# Designing a minibinder for a Paenibacillus transcriptional regulator

The target is a transcriptional regulatory protein, C-terminal domain protein, from Paenibacillus.

Target sequence: MIQTSMMRREEPGDYLIIKLGEEVWFYESGYFIVRGAQRSFLTITEARLFHLFLQRPNERIFIEELIEHLERFSPCAFTEQNVYVHINRIRKKIEENPKQPRLLLNTRPGYLLSIEERGG

Starting binder: QRKMTKEEAFEEFMRERQRIIQEHMKKTGLSYDEVDENPSPELKEELAKLIDKYLRNLEEASQ

This is the structural model for those sequences.
Amino acid sequence: MIQTSMMRREEPGDYLIIKLGEEVWFYESGYFIVRGAQRSFLTITEARLFHLFLQRPNERIFIEELIEHLERFSPCAFTEQNVYVHINRIRKKIEENPKQPRLLLNTRPGYLLSIEERGG
Amino acid sequence: QRKMTKEEAFEEFMRERQRIIQEHMKKTGLSYDEVDENPSPELKEELAKLIDKYLRNLEEASQ
């Protein structure tokens, strides 16, 4: 069955639409999530984290890398707890059940965005 | 009568988003970061409606 991955059709103006899972979409240019009937924006910090995961799908990203990434954009120091808070906020937007994530997974000592990859 | 392009729909979406957020900041006195991190239920609903409008405009532009 062909799913919403067919939504990768040409988008004028570099508007990428990324399928994260069943009925879950990320509109990259607008920084918002569509999940069933739910519509929500990512915050600036959430978007910065999420872009790193999208660059390395299905790959564990160590907590230190996530912290380093965020610190490139902010003079503030980030902690592991700060990252955890933002991960949970992203989960509330993309996961059917944030307490039992299927997309943004724990992989000690880090996290992994588990999505179906397309070779073409 | 000419229909809206996908580019025009996105530009309108971004203008409306900025207007909605700036009006909310002005009414509340909150900074952009404060509004971004902790939007009120009213603002969340307004932003959700904006996304729906944009999705409809994209759909129409594809016909």

All structures and binding changes described here are computed, not measured.

1. The first variant mutates the binder from F to L at position 10 and E to R at position 37. F10 rests against the target's Y15 and S29, and E37 forms a salt bridge with its R89. In this binder, the pair sharply reduces predicted binding. L10 keeps only S29, and R37 merely grazes the target's T43. Lost packing or the reversed charge near R89 could be responsible. The starting design remains the incumbent, the best so far.

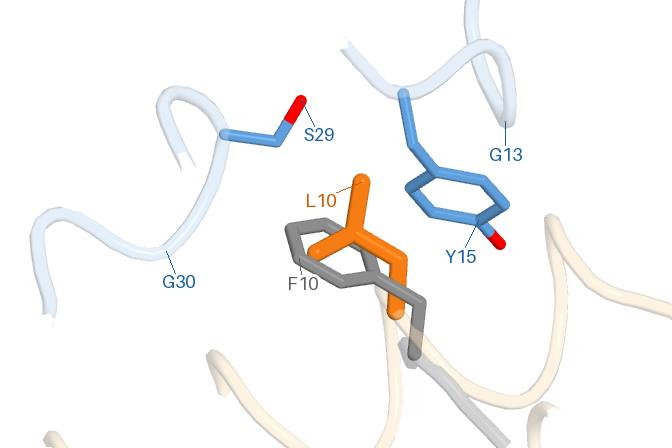
F to L at position 10 with the target's G13, Y15, S29 and G30, the old side chain in gray, the new in orange and target residues in blue. Dashes in these pictures mark polar contacts in a single prediction; the text goes by what most predictions agree on, which may be fewer bonds.

2. Next comes F to I at position 13, where the first helix meets the target's aromatic F32 and F41. The mutation makes predicted binding weaker. I13 touches both rings, but the binder shifts, gaining several contacts and trading hydrogen bonds to the target backbone: D36 releases I44 while R17 engages L42. Isoleucine, branched next to the backbone, may fit awkwardly here.

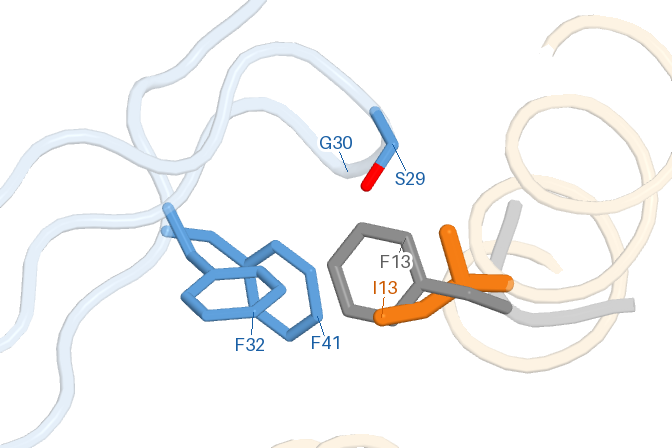
F to I at position 13 with the target's F32 and F41, the old binder overlaid on the new pose.

3. This variant combines K to R at position 6 with I to K at position 51. K6 only brushes the target's Y15, while I51 nestles against its F32, R39 and F41. Where both mutations are made, predicted affinity falls steeply. The binder docks differently, with R6 paired to the target's E28 and K51 against its S29. A positive charge probably suits neither the rings nor R39, though the mutations cannot be separated.

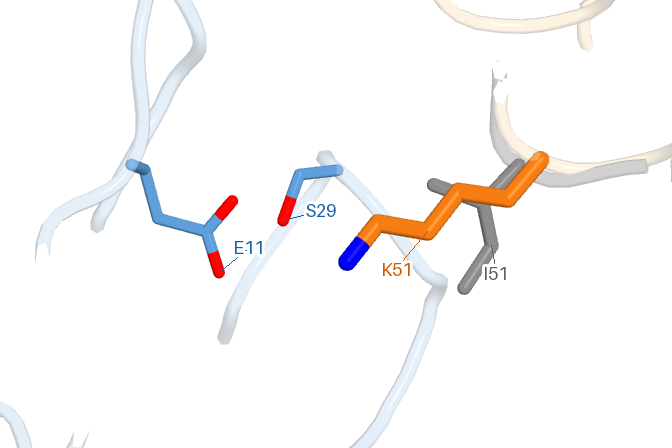
I to K at position 51 with the target's E11 and S29, the old binder overlaid on the new pose.

4. F to Y at position 13 accompanies E to L at position 37, altering the partner of the target's F32 and F41 and the partner of its R89. Swapping in both is expected to leave a much weaker binder, and no reliable binding arrangement emerges. A hydroxyl among nonpolar rings could be costly, as could the loss of the acid.

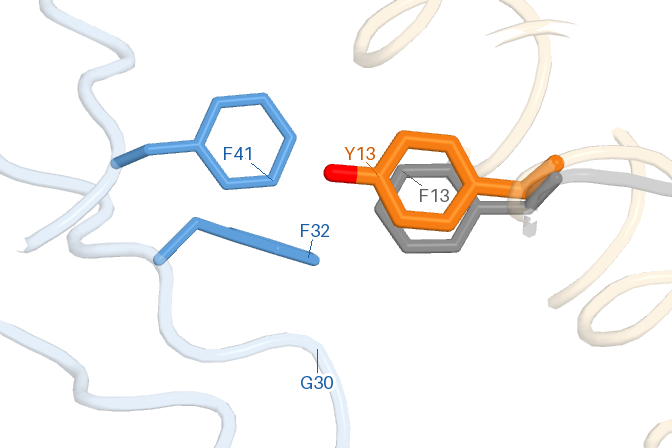
F to Y at position 13 with the target's G30, F32 and F41, the variant overlaid on the earlier pose.

5. The mutation is A to D at position 48, in the third helix, where alanine lies against the target's R39. It greatly reduces predicted binding. D48 hardly reaches R39 and forms no salt bridge, and the binder's L55 loses R39 too. The spot seems to suit a small nonpolar group, despite the positive charge nearby.

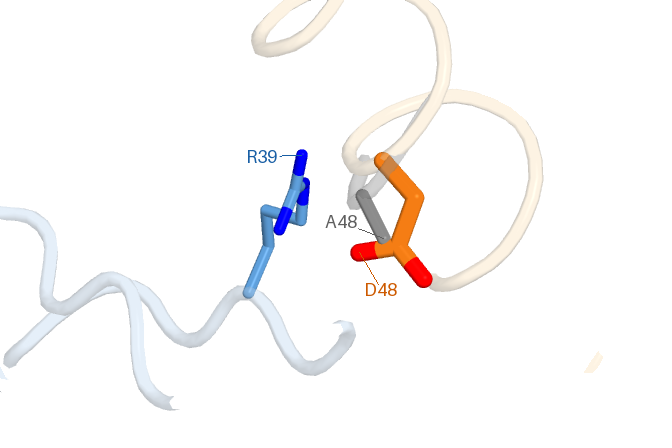
A to D at position 48 with the target's R39.

6. A to V at position 9 joins R to K at position 17. A9 has no regular partner on the target, whereas R17 lies against the target's F41. Together they make predicted binding far weaker, and the binder's placement becomes uncertain. Lysine keeps the charge but lacks arginine's flat guanidinium group, which may matter beside a ring. Valine could also contribute.

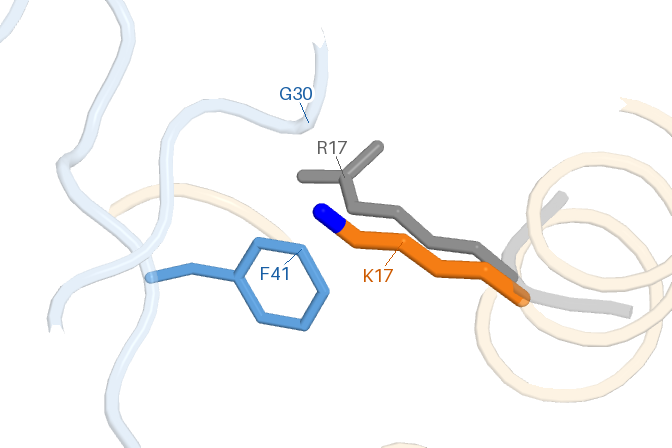
R to K at position 17 with the target's G30 and F41, the variant overlaid on the earlier pose.

7. This variant carries F to L at position 13, the residue facing the target's F32 and F41. Predicted affinity climbs, and the variant becomes the incumbent. L13 retains both rings, while R17 gains a hydrogen bond to the target's L42 backbone and D36 loses its bond to I44. Isoleucine produces the same trade, so side-chain shape is the likelier explanation: leucine branches farther from the backbone and sits more comfortably in a helix.

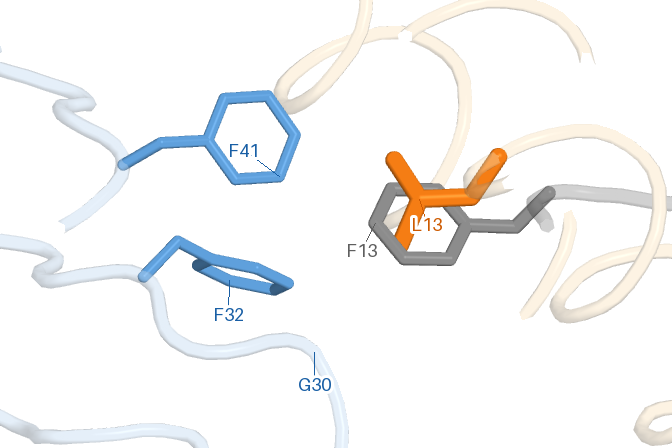
F to L at position 13 with the target's G30, F32 and F41.

8. R to K at position 17 is now made alone. In the incumbent, R17 touches the target's F41 and hydrogen-bonds to its L42 backbone. The swap is expected to leave a far weaker binder. K17 still bonds to L42, but it loses F41 and the binder adopts another orientation. Charge and a hydrogen bond apparently cannot replace arginine's fit against the ring.

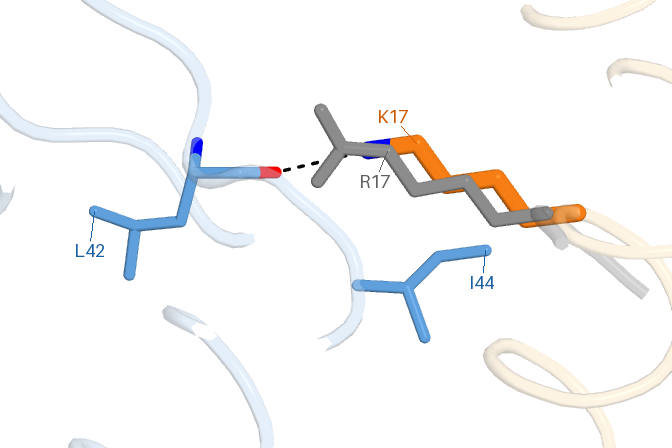
R to K at position 17 with the target's L42 and I44, the old binder overlaid on the new pose.

9. K to V at position 6 changes a residue that now leans on the target's Y15 and bonds to it through the backbone. In this binder, the mutation does not appreciably alter predicted binding, and the incumbent stands. V6 contacts the target's G13 instead, suggesting that the Y15 interaction is dispensable.

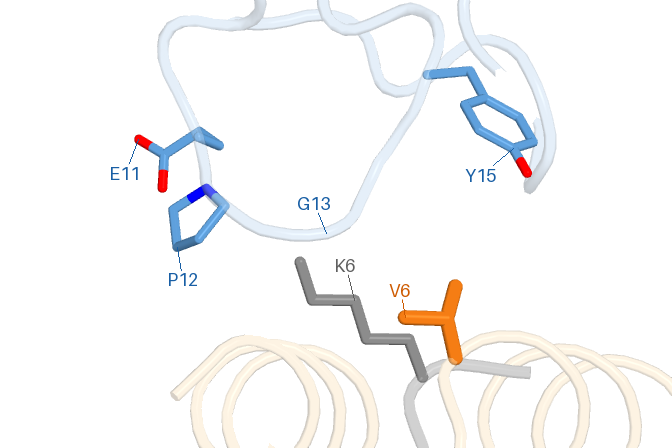
K to V at position 6 with the target's E11, P12, G13 and Y15.

10. Y to R at position 54 replaces a ring that rests on the target's F32. This makes predicted binding much weaker. R54 hydrogen-bonds to the target's Y15 and the binder slides, separating L13 from F32 and F10 from S29. New contacts, including a salt bridge from K6 to the target's E28, do not compensate. Arginine may draw the binder away from its better fit.

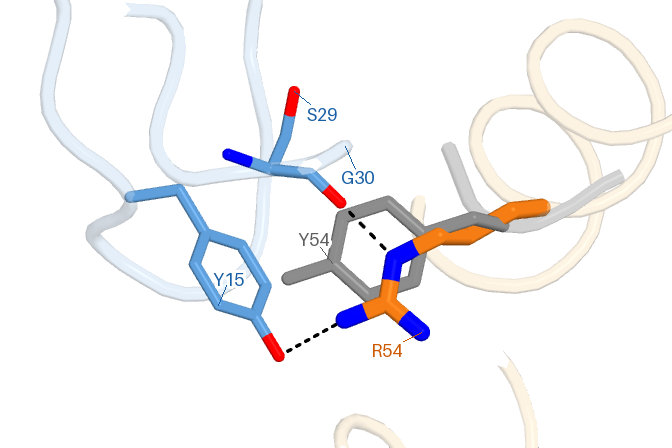
Y to R at position 54 with the target's Y15, S29 and G30, the old binder overlaid on the new pose.

11. The mutation is L to I at position 47, another residue bearing on the target's F41. Where it is made, predicted affinity drops sharply. The binder docks differently, and I47 has no consistent target contact. The two side chains are equal in size, so the branch point probably matters, as at position 13.

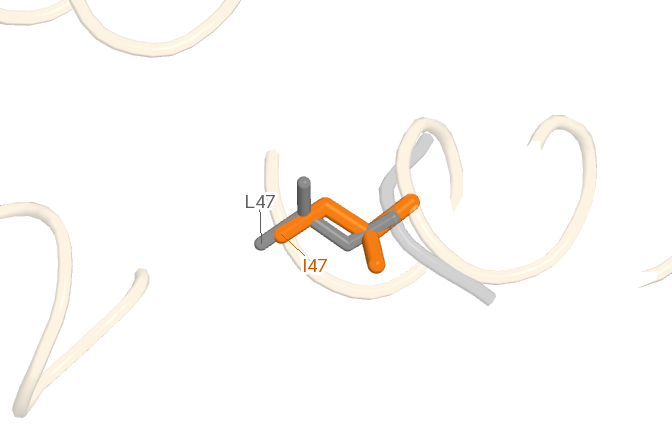
L to I at position 47, with the old binder overlaid on the new pose and no target residue near enough to draw.

12. L to V at position 13 is paired with L to I at position 50. Both leucines touch the target's F41, and L13 also touches its F32. Swapping in the pair is expected to leave a much weaker binder, with no dependable placement. Both replacements branch next to the backbone, which fits the earlier pattern, although neither is tested alone.

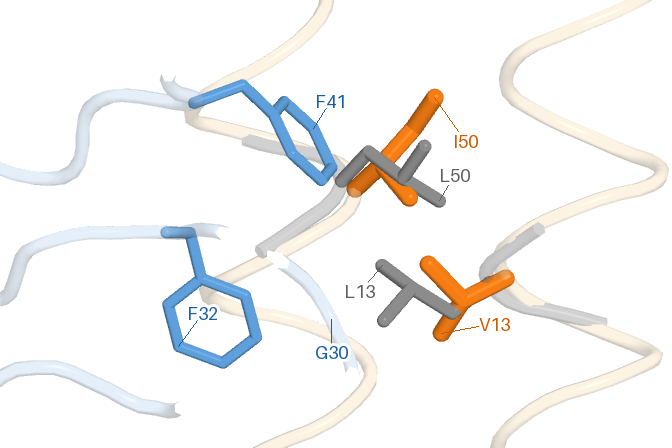
L to V at position 13 and L to I at position 50 with the target's G30, F32 and F41, the variant overlaid on the earlier pose.

13. This variant has E to K at position 7 and D to T at position 52. E7 skims the target's Y15, and D52 forms a salt bridge with its R39. The pair boosts predicted binding and joins L13 in the new incumbent. K7 only grazes the target's P12, T52 scarcely meets R39, and K6 loses its backbone bond to Y15. These contacts do not explain the gain, and neither mutation can be credited alone.

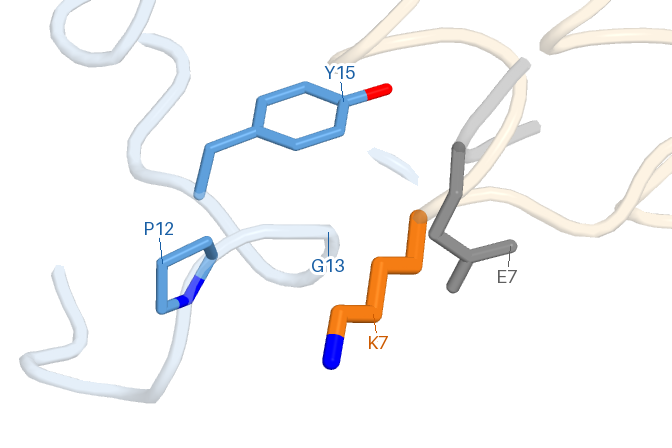
E to K at position 7 with the target's P12, G13 and Y15.

14. R to K at position 17 is applied to this incumbent, whose arginine still meets the target's F41 and L42 backbone. It makes predicted binding far weaker, and no convincing complex results. The apparent need for arginine survives the mutations at positions 7 and 52.

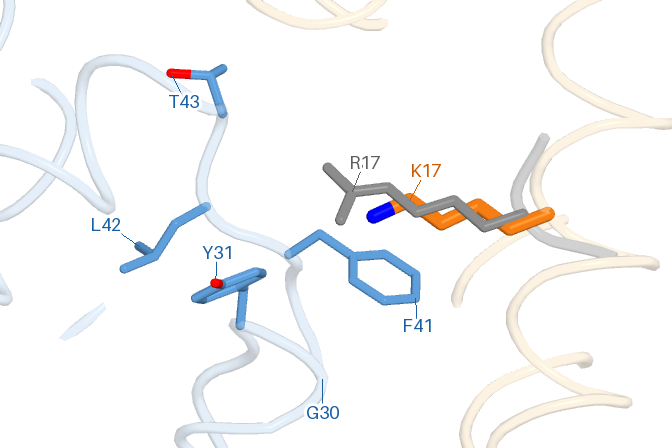
R to K at position 17 with the target's F41, L42 and T43, the variant overlaid on the earlier pose.

15. Here R to K at position 17, beside the target's F41 and L42, comes with E to K at position 23, which has no stable target contact. With both made, predicted affinity plunges and the binder's position is unresolved. Losing R17 is probably sufficient, so little can be learned about position 23.

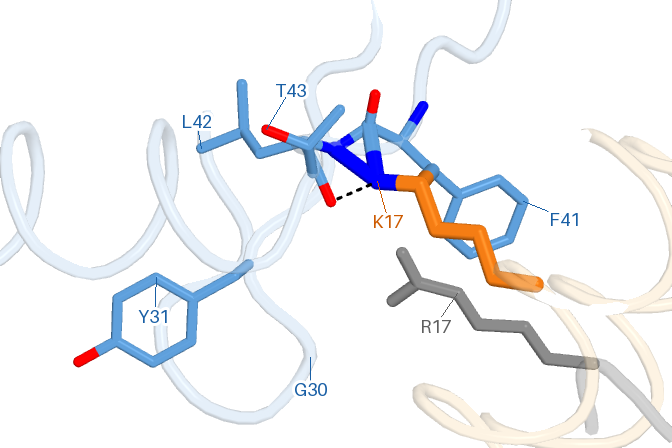
R to K at position 17 with the target's G30, Y31, F41, L42 and T43.

16. D to N at position 36 accompanies I to D at position 51. D36, in the second helix, touches the target's T43, and I51 contacts its F32, R39, S40 and F41. Swapping in both is expected to leave a far weaker binder, without a trustworthy docking arrangement. Placing a charge against the two rings is the likelier cause, though N36 may contribute.

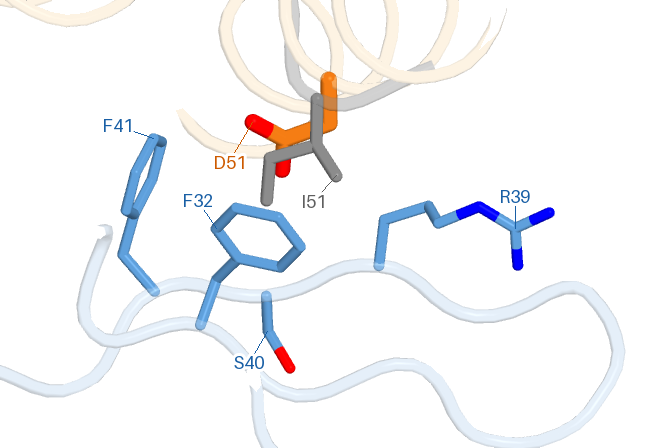
I to D at position 51 with the target's F32, R39, S40 and F41, the variant overlaid on the earlier pose.

17. I to F at position 51 changes only the residue set among the target's F32, R39, S40 and F41. In this binder, it severely reduces predicted binding and leaves the placement in doubt. Being hydrophobic is apparently not enough, and a rigid ring may be too bulky for the space.

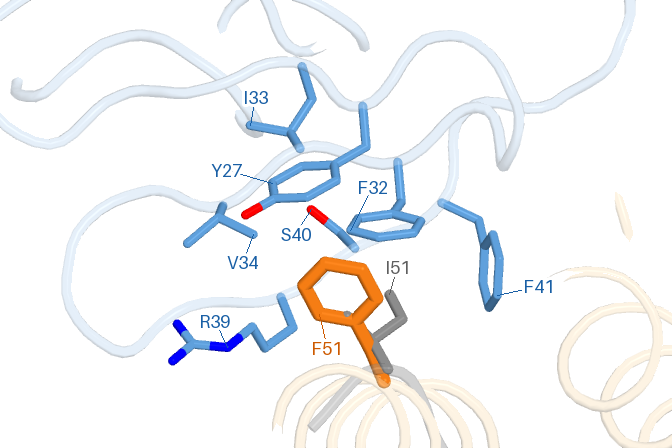
I to F at position 51 with the target's Y27, F32, V34, R39 and F41, the variant overlaid on the earlier pose.

18. Y to S at position 54 removes the ring that contacts the target's F32. This makes predicted binding essentially no different, and the incumbent stays. S54 has no lasting contact, while the binder's F10, L13 and M14 all reach the target's G30 and may compensate. The penalty with arginine therefore probably comes from what it adds, more than from losing tyrosine.

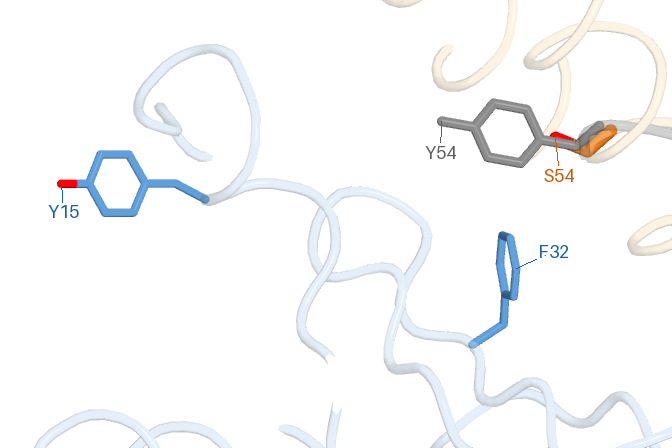
Y to S at position 54 with the target's Y15 and F32.

The best design is variant 13, which carries E to K at position 7, F to L at position 13 and D to T at position 52. Its modelled interface is confident, and it is predicted to bind better than the starting design.

Final binder: QRKMTKKEAFEELMRERQRIIQEHMKKTGLSYDEVDENPSPELKEELAKLITKYLRNLEEASQ

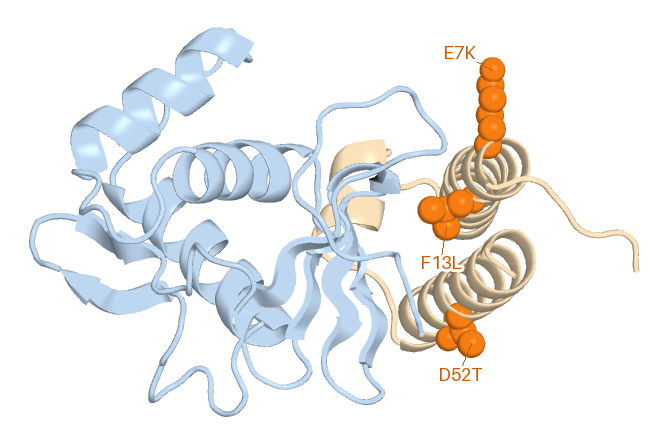
The final complex, with the target in pale blue, the binder in pale orange and the side chains that differ from the start as orange spheres.

The predictions favor a closely fitted nonpolar surface over the target's F32 and F41, built from leucines at binder positions 13, 47 and 50 and isoleucine at 51. Arginine at 17 completes it, touching F41 and bonding to the L42 backbone. Around this center, the binder's F10 meets the target's P12 and S29, L55 meets Y27 and F32, and D36 meets T43, while E37 and N38 make polar contacts with R89. These are reasonable to keep, though none is tested alone. Position 6 accepts valine, position 54 accepts serine, and the salt bridge from position 52 appears unnecessary.

The predictions disfavor lysine at 17, isoleucine at 13 or 47, phenylalanine at 51, aspartate at 48 and arginine at 54. Charges at 51 and branching next to the backbone at 50 also look unfavorable, on the evidence of paired mutations only. Near the target's two rings, exact side-chain shape appears to matter as much as chemical class.